The starting design is a nanobody modelled against a LuxR family transcriptional regulator from Bacillota. It lays its CDR3 loop along a strand of the target and rests CDR2 against a neighbouring helix.

Target sequence: MVQKADRAKLVQQYKEIPIEAGVYQIRNTVNGKIFLNSTFNLKSINGRVITLKLGTDNNRELQKDWNELGEQAFVFEVLEVLKKSDNPFVVPKDELKKMLDSWFDKLQPYGERGYHTLK

Starting nanobody: QVQLVESGGGLVQTGGSLRLSCAASGRSISDYNVGWFRQAPGKEREFVSSISRLVGLIFYANSVKGRFTISRDNAKNTVYLQMNSLKAEDTAVYYCAANNGLVLTNRRPEDYDYWGQGTQVTVSS

Residues are numbered sequentially along each chain, without an antibody numbering scheme. In CDR3, Leu102, Val103, Leu104 and Thr105 follow the target strand from Val78 back to Val75, while Arg107 reaches the target's Glu71, Gln72 and Phe74. In CDR2, Val55 and Leu57 cover the target helix between Leu42 and Val49, and Leu57 and Phe59 meet target Phe76. Framework Lys65 forms a salt bridge with target Glu71.

All structures here are computed, and the effect of each mutation is deduced from how a predictive model rates the interface, with nothing measured. Each mutant alters the current lead, the best nanobody so far, and is compared with it.

## T105D

Predicted affinity decreases sharply with T105D. Thr105 lies against target Val75 and hydrogen-bonds to the backbone of Phe76, whereas the mutant has no reliable placement on the target. Aspartate lacks threonine's methyl group and hydroxyl donor, and its charge is probably costly so close to the strand.

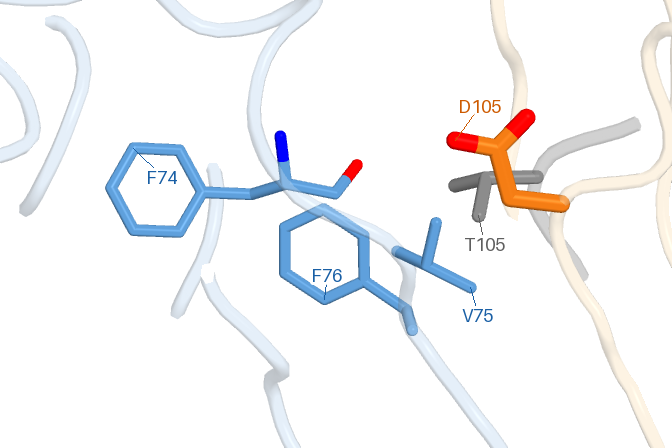
T105D is shown beside target Phe74, Val75 and Phe76, with the old side chain gray, the new one orange and target residues blue. In every panel, a dashed line is a polar contact in that particular model; some don't hold up in repeat predictions, and the text doesn't count them.

## L104F

L104F is predicted to destabilize the complex severely. Leu104 pairs its backbone with that of target Phe76 and fits its side chain against Phe76 and Val78. With phenylalanine, no dependable binding arrangement emerges. Both side chains are hydrophobic, which suggests that the larger, flat ring is a poor shape for the site.

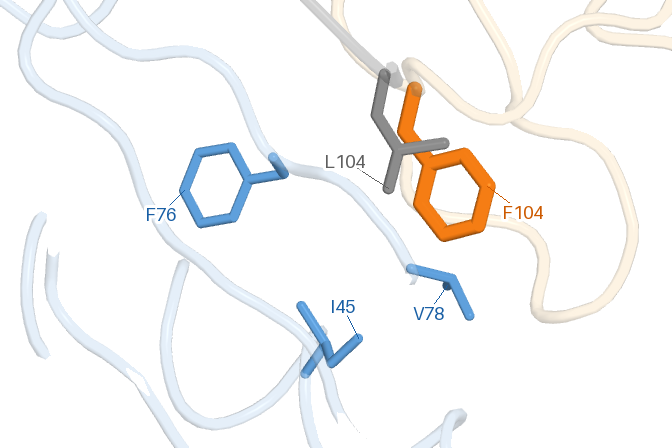
L104F is shown with target Ile45, Phe76 and Val78.

## L102G

Computed binding goes down steeply with L102G. Leu102 holds target Val78 through both a main-chain hydrogen bond and nonpolar contact, but the mutant cannot be positioned with confidence. Glycine removes the side chain and may also loosen the backbone that pairs with the strand.

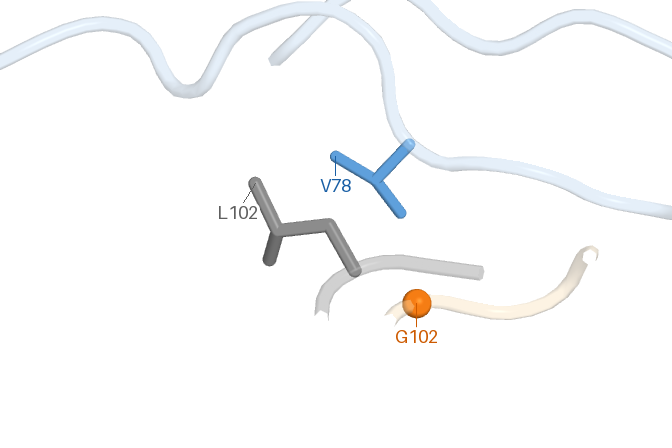
The L102G mutant is laid onto the earlier design's pose beside target Val78.

## L104W

L104W brings a large decrease in predicted affinity. Leucine's contacts with target Phe76 and Val78 give way to a complex too uncertain to interpret. Tryptophan is bulkier still than phenylalanine, strengthening the inference that room here is limited.

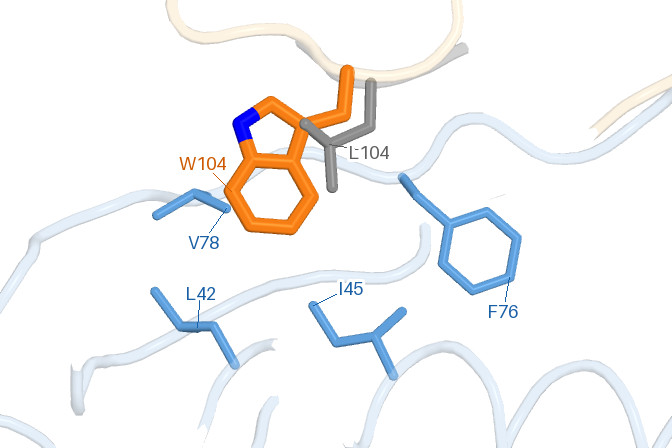
The L104W mutant is overlaid on the earlier pose, with target Leu42, Ile45, Phe76 and Val78.

## R108T

Predicted affinity increases with R108T, and this mutant becomes the current lead. Neither arginine nor threonine touches the target consistently, so direct contacts do not explain the gain. An effect on the conformation or charge of CDR3 is possible. Thr108 is carried forward.

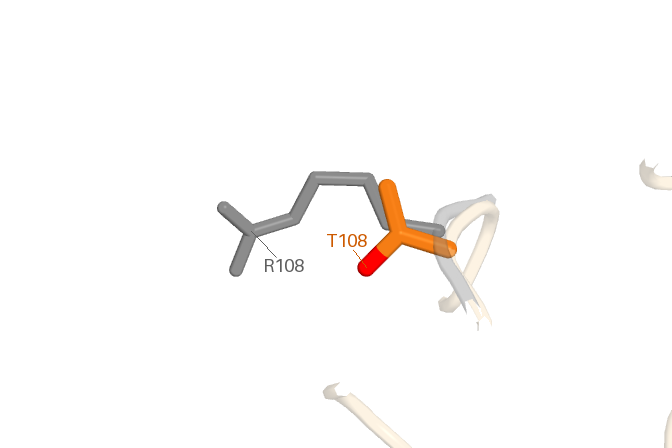
R108T is shown with no target residue near enough to draw.

## L57A

With L57A, computed binding goes down markedly. In the current lead, Leu57 spans Asn46 and Val49 of the target helix and Phe76 of the strand. Alanine only grazes the first two, the nanobody shifts, and its Val55 loses a backbone hydrogen bond to target Asn46.

In the shifted pose, binder Ile58 and Tyr60 make backbone hydrogen bonds to target Lys53 and Glu71, respectively, and binder Phe59 meets target Val49. These additions do not compensate, suggesting that leucine's nonpolar bulk seats CDR2 between helix and strand.

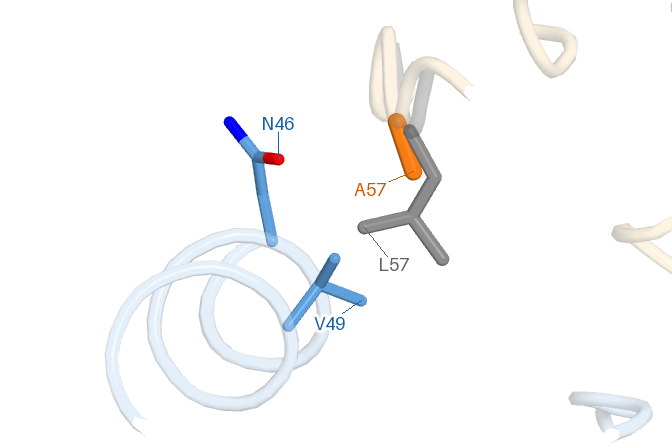
L57A is shown with target Asn46 and Val49, the old binder laid onto the new pose.

## T105Y

T105Y is predicted to destabilize the complex greatly. Thr105 in the current lead touches target Val75 and Phe76 and bonds to the latter's backbone, while the tyrosine mutant finds no convincing pose. Tyrosine retains a hydroxyl but carries it at the far end of a ring, probably too far out to do the same job.

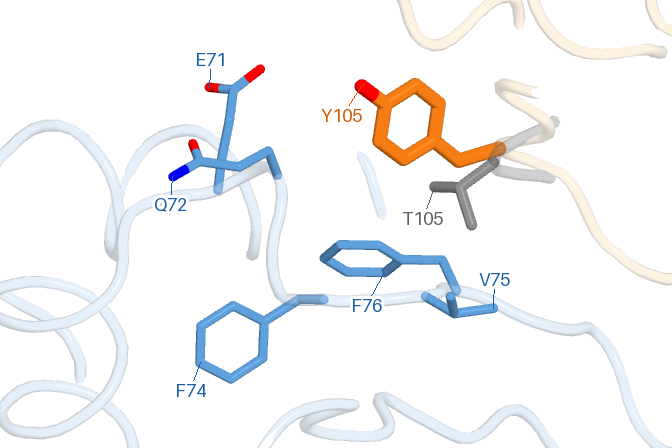
The T105Y mutant is superposed on the earlier pose, with target Glu71, Gln72, Phe74, Val75 and Phe76.

## L102A

Predicted affinity decreases substantially with L102A. Alanine preserves the main-chain hydrogen bond with target Val78 but loses leucine's side-chain contact with it. This separates the residue's two roles more cleanly than glycine does: backbone pairing appears insufficient without hydrophobic cover for Val78.

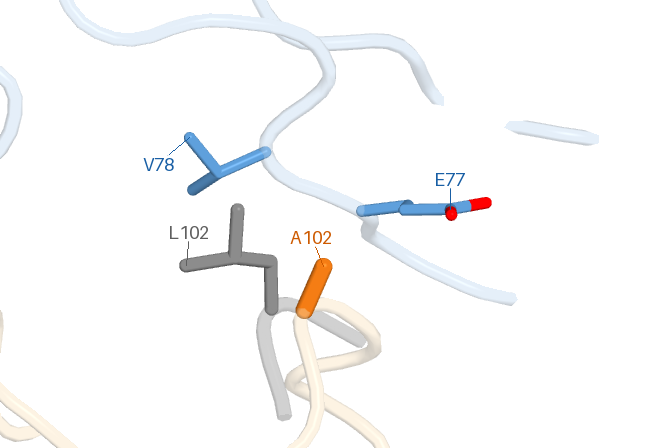
L102A is shown beside target Glu77 and Val78.

## R107H

Computed binding goes far down with R107H. Arg107 hydrogen-bonds to the target backbone at Glu71 and Phe74 and leans on Gln72. Histidine keeps the Phe74 bond and the Gln72 contact, but its other bond moves from Glu71 to Gln72.

Elsewhere, binder Tyr60 and Asn62 gain backbone hydrogen bonds to target Glu71 and Gln72, respectively, while binder Val55 leaves target Leu42. These exchanges do not readily explain so large a loss, although the shorter side chain may draw the nanobody into a less favorable fit.

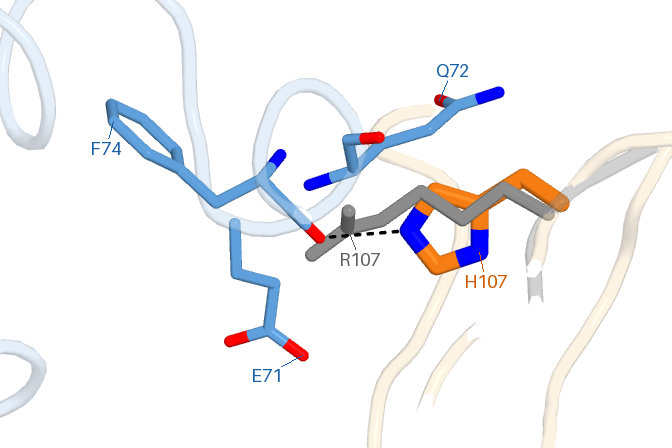
R107H is shown with target Glu71, Gln72 and Phe74, the old binder overlaid on the new pose.

## L104E

L104E decreases predicted affinity. Glutamate retains the backbone pairing with target Phe76 and still lies against Phe76 and Val78. Binder Leu54 and Val55 gain contacts with target Val78 and Ile45, respectively, while binder Thr105 stops resting on Phe76. Glutamate's flexible methylene groups may partly imitate leucine, making it less damaging than the aromatic residues, but its charge probably suits this nonpolar patch poorly.

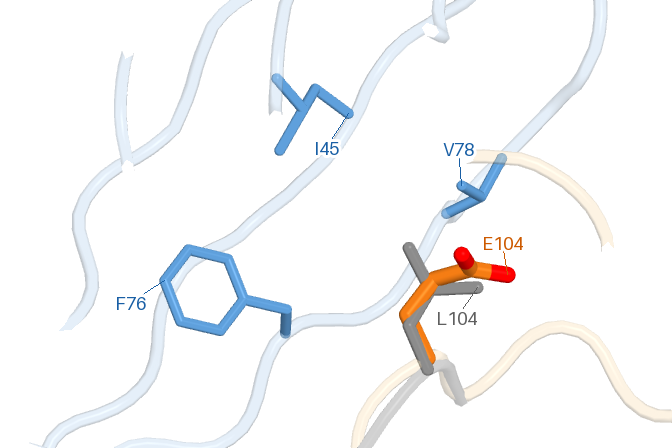
L104E is shown among target Ile45, Phe76 and Val78.

## L104T

L104T is predicted to destabilize the complex strongly. Where leucine sits against target Phe76 and Val78, threonine yields no trustworthy model of the interface. It is shorter, more polar and branched next to the backbone, so avoiding excess bulk seems only part of the requirement. The site appears to need leucine's reach and nonpolar tip as well.

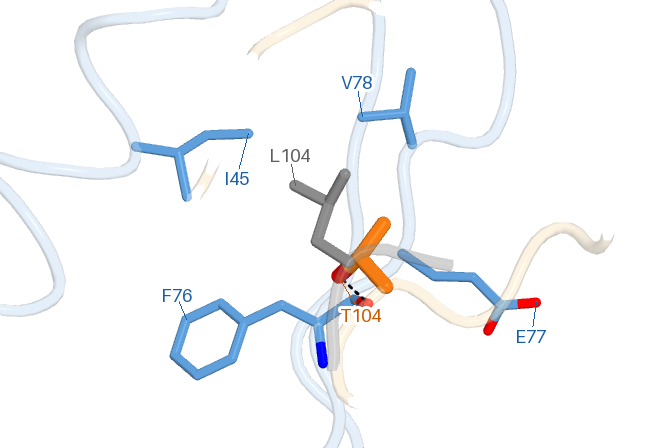
L104T is shown with target Ile45, Phe76, Glu77 and Val78.

## R107T

Computed binding goes down with R107T. Threonine makes no lasting contact in place of arginine's interactions with target Glu71, Gln72 and Phe74, and binder Thr105 loses its packing against target Phe76. The side chain is presumably too short to reach. The penalty is nevertheless smaller than with histidine, so retaining hydrogen bonds does not by itself ensure a better prediction.

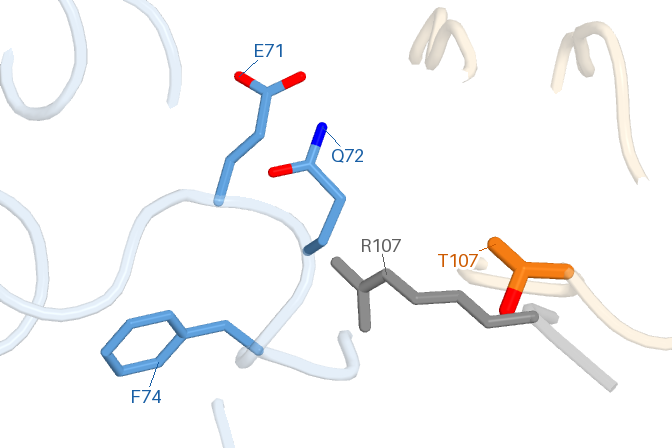
R107T is shown facing target Glu71, Gln72 and Phe74.

## V103M

Predicted affinity is essentially unchanged by V103M, and the current lead keeps valine. Methionine maintains the contact with target Glu77 and extends to Val75, while binder Thr105 no longer presses against target Phe76. The gain and loss may offset each other at a position that tolerates a longer side chain.

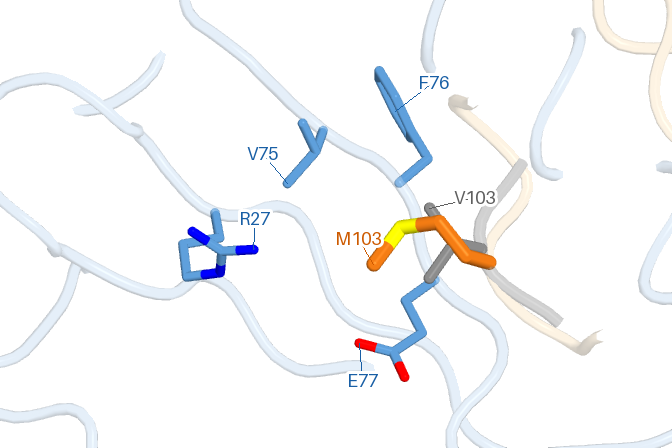
V103M is shown with target Arg27, Val75, Phe76 and Glu77.

## G56D

G56D is predicted to stabilize the complex, and it joins R108T in the current lead. Aspartate, like the glycine before it, only brushes target Asn46, but nearby binder Leu54 now meets target Val78. The benefit may therefore be indirect, with a less flexible residue favoring a CDR2 conformation that brings Leu54 onto the strand.

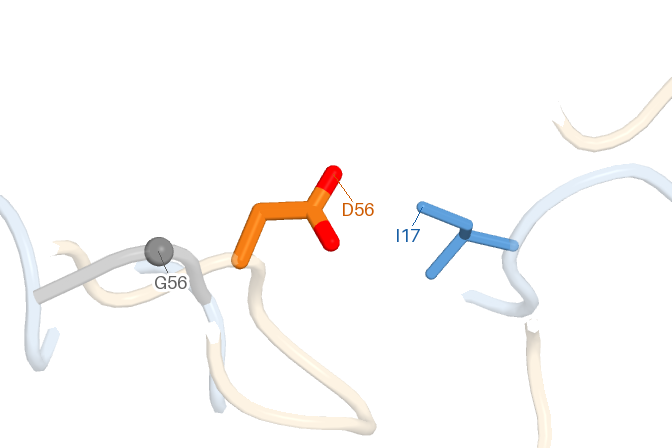
G56D is shown with target Ile17.

## S28T

Computed binding holds about level with S28T, which is not retained. This CDR1 position has no persistent contact with the target as either serine or threonine, consistent with the added methyl group mattering little.

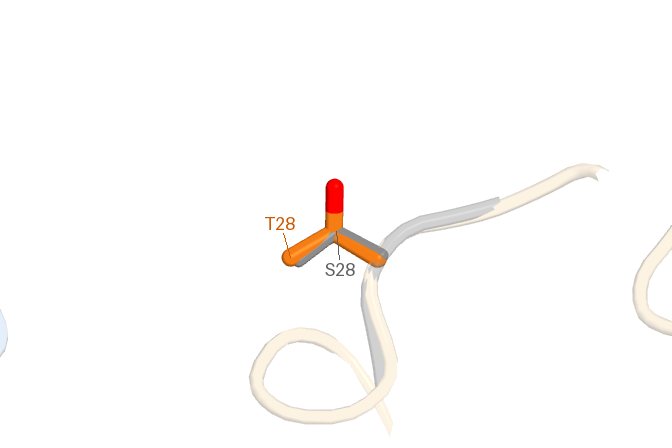
S28T is shown with the old binder laid onto the new pose and no target residue close enough to draw.

## D31S

D31S leaves predicted affinity much the same, so Asp31 stays. Neither residue engages the target steadily, and removing the negative charge has no evident consequence. Together with S28T, this suggests that CDR1 contributes little at these positions.

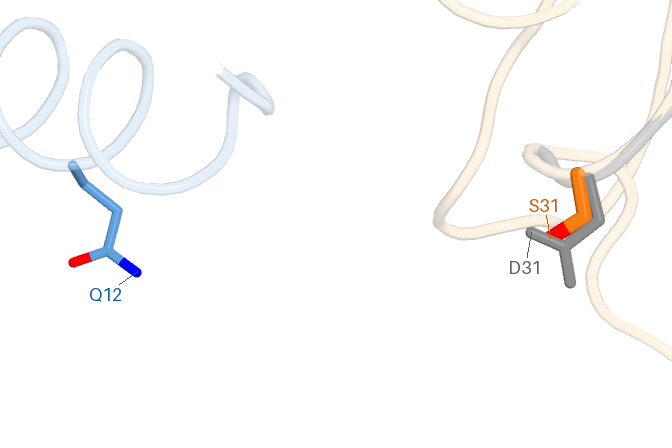
D31S is shown with target Gln12.

## V103G

Predicted affinity decreases with V103G. Valine rests on target Glu77, whereas glycine only skims Phe76 and Glu77. Binder Leu54 also loses its contact with target Val78, and binder Thr105 its packing against Phe76. Since methionine is tolerated, the position seems to need a side chain that touches the strand and steadies the loop, with some latitude in shape.

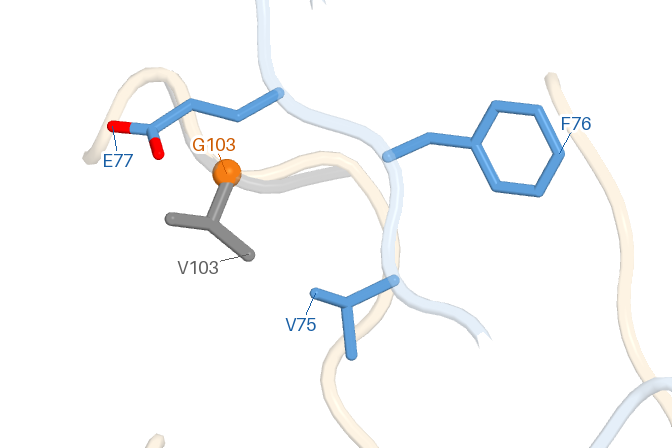
V103G is shown alongside target Val75, Phe76 and Glu77.

## F59V

Computed binding goes up with F59V, making this mutant the current lead. Phe59, which starts against target Phe76, lies against Glu71 by this stage. Valine has no regular contact with the target, and binder Thr105 loses its contact with target Val75. These losses do not account for the improvement, though removing the ring might let neighbouring residues settle more comfortably.

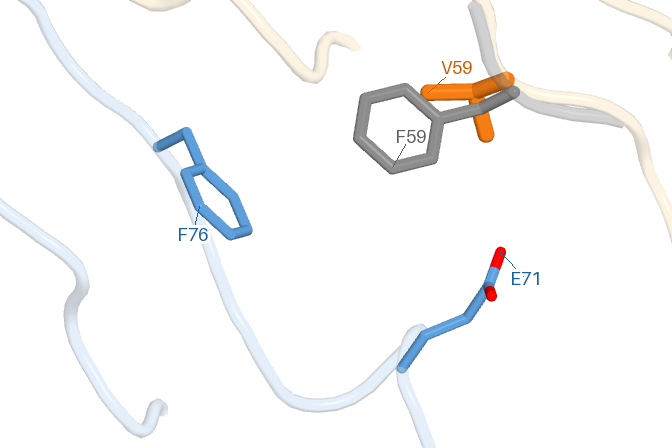
F59V is shown with target Glu71 and Phe76.

## The final design and the target's preferences

The best design combines G56D, F59V and R108T. Its predicted affinity is far higher than that of the starting nanobody, and its interface is modelled with confidence.

Final nanobody: QVQLVESGGGLVQTGGSLRLSCAASGRSISDYNVGWFRQAPGKEREFVSSISRLVDLIVYANSVKGRFTISRDNAKNTVYLQMNSLKAEDTAVYYCAANNGLVLTNRTPEDYDYWGQGTQVTVSS

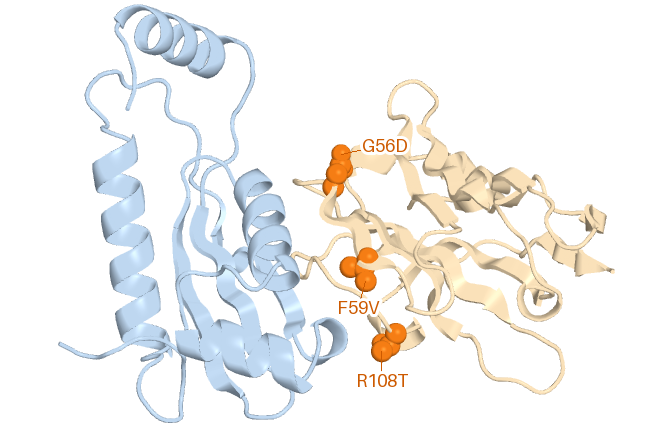
The whole final complex is shown with the target pale blue, the binder pale orange and the side chains changed by G56D, F59V and R108T as orange spheres.

The predictions favor a binder that pairs its CDR3 backbone with target Phe76 and Val78 and covers both with aliphatic side chains. On the binder, this means leucine at 102 and 104, a side chain such as valine or methionine at 103, and a compact hydrogen-bonding threonine at 105. Arg107 supplies the reach to bond with the target backbone at Glu71 and Phe74, and Leu57 bridges the target's helix and strand. Binder Leu54, Val55 and Lys65 complete the modelled interface at target Val78, the helix and Glu71, respectively, although no mutant tests them.

The predictions disfavor trimming binder positions 57, 102 or 103 to very small residues, placing an aromatic residue, glutamate or threonine at 104, putting aspartate or tyrosine at 105, and shortening Arg107. They favor preserving this core and adjusting its margins, where Asp56, Val59 and Thr108 each increase predicted affinity while making little or no contact with the target.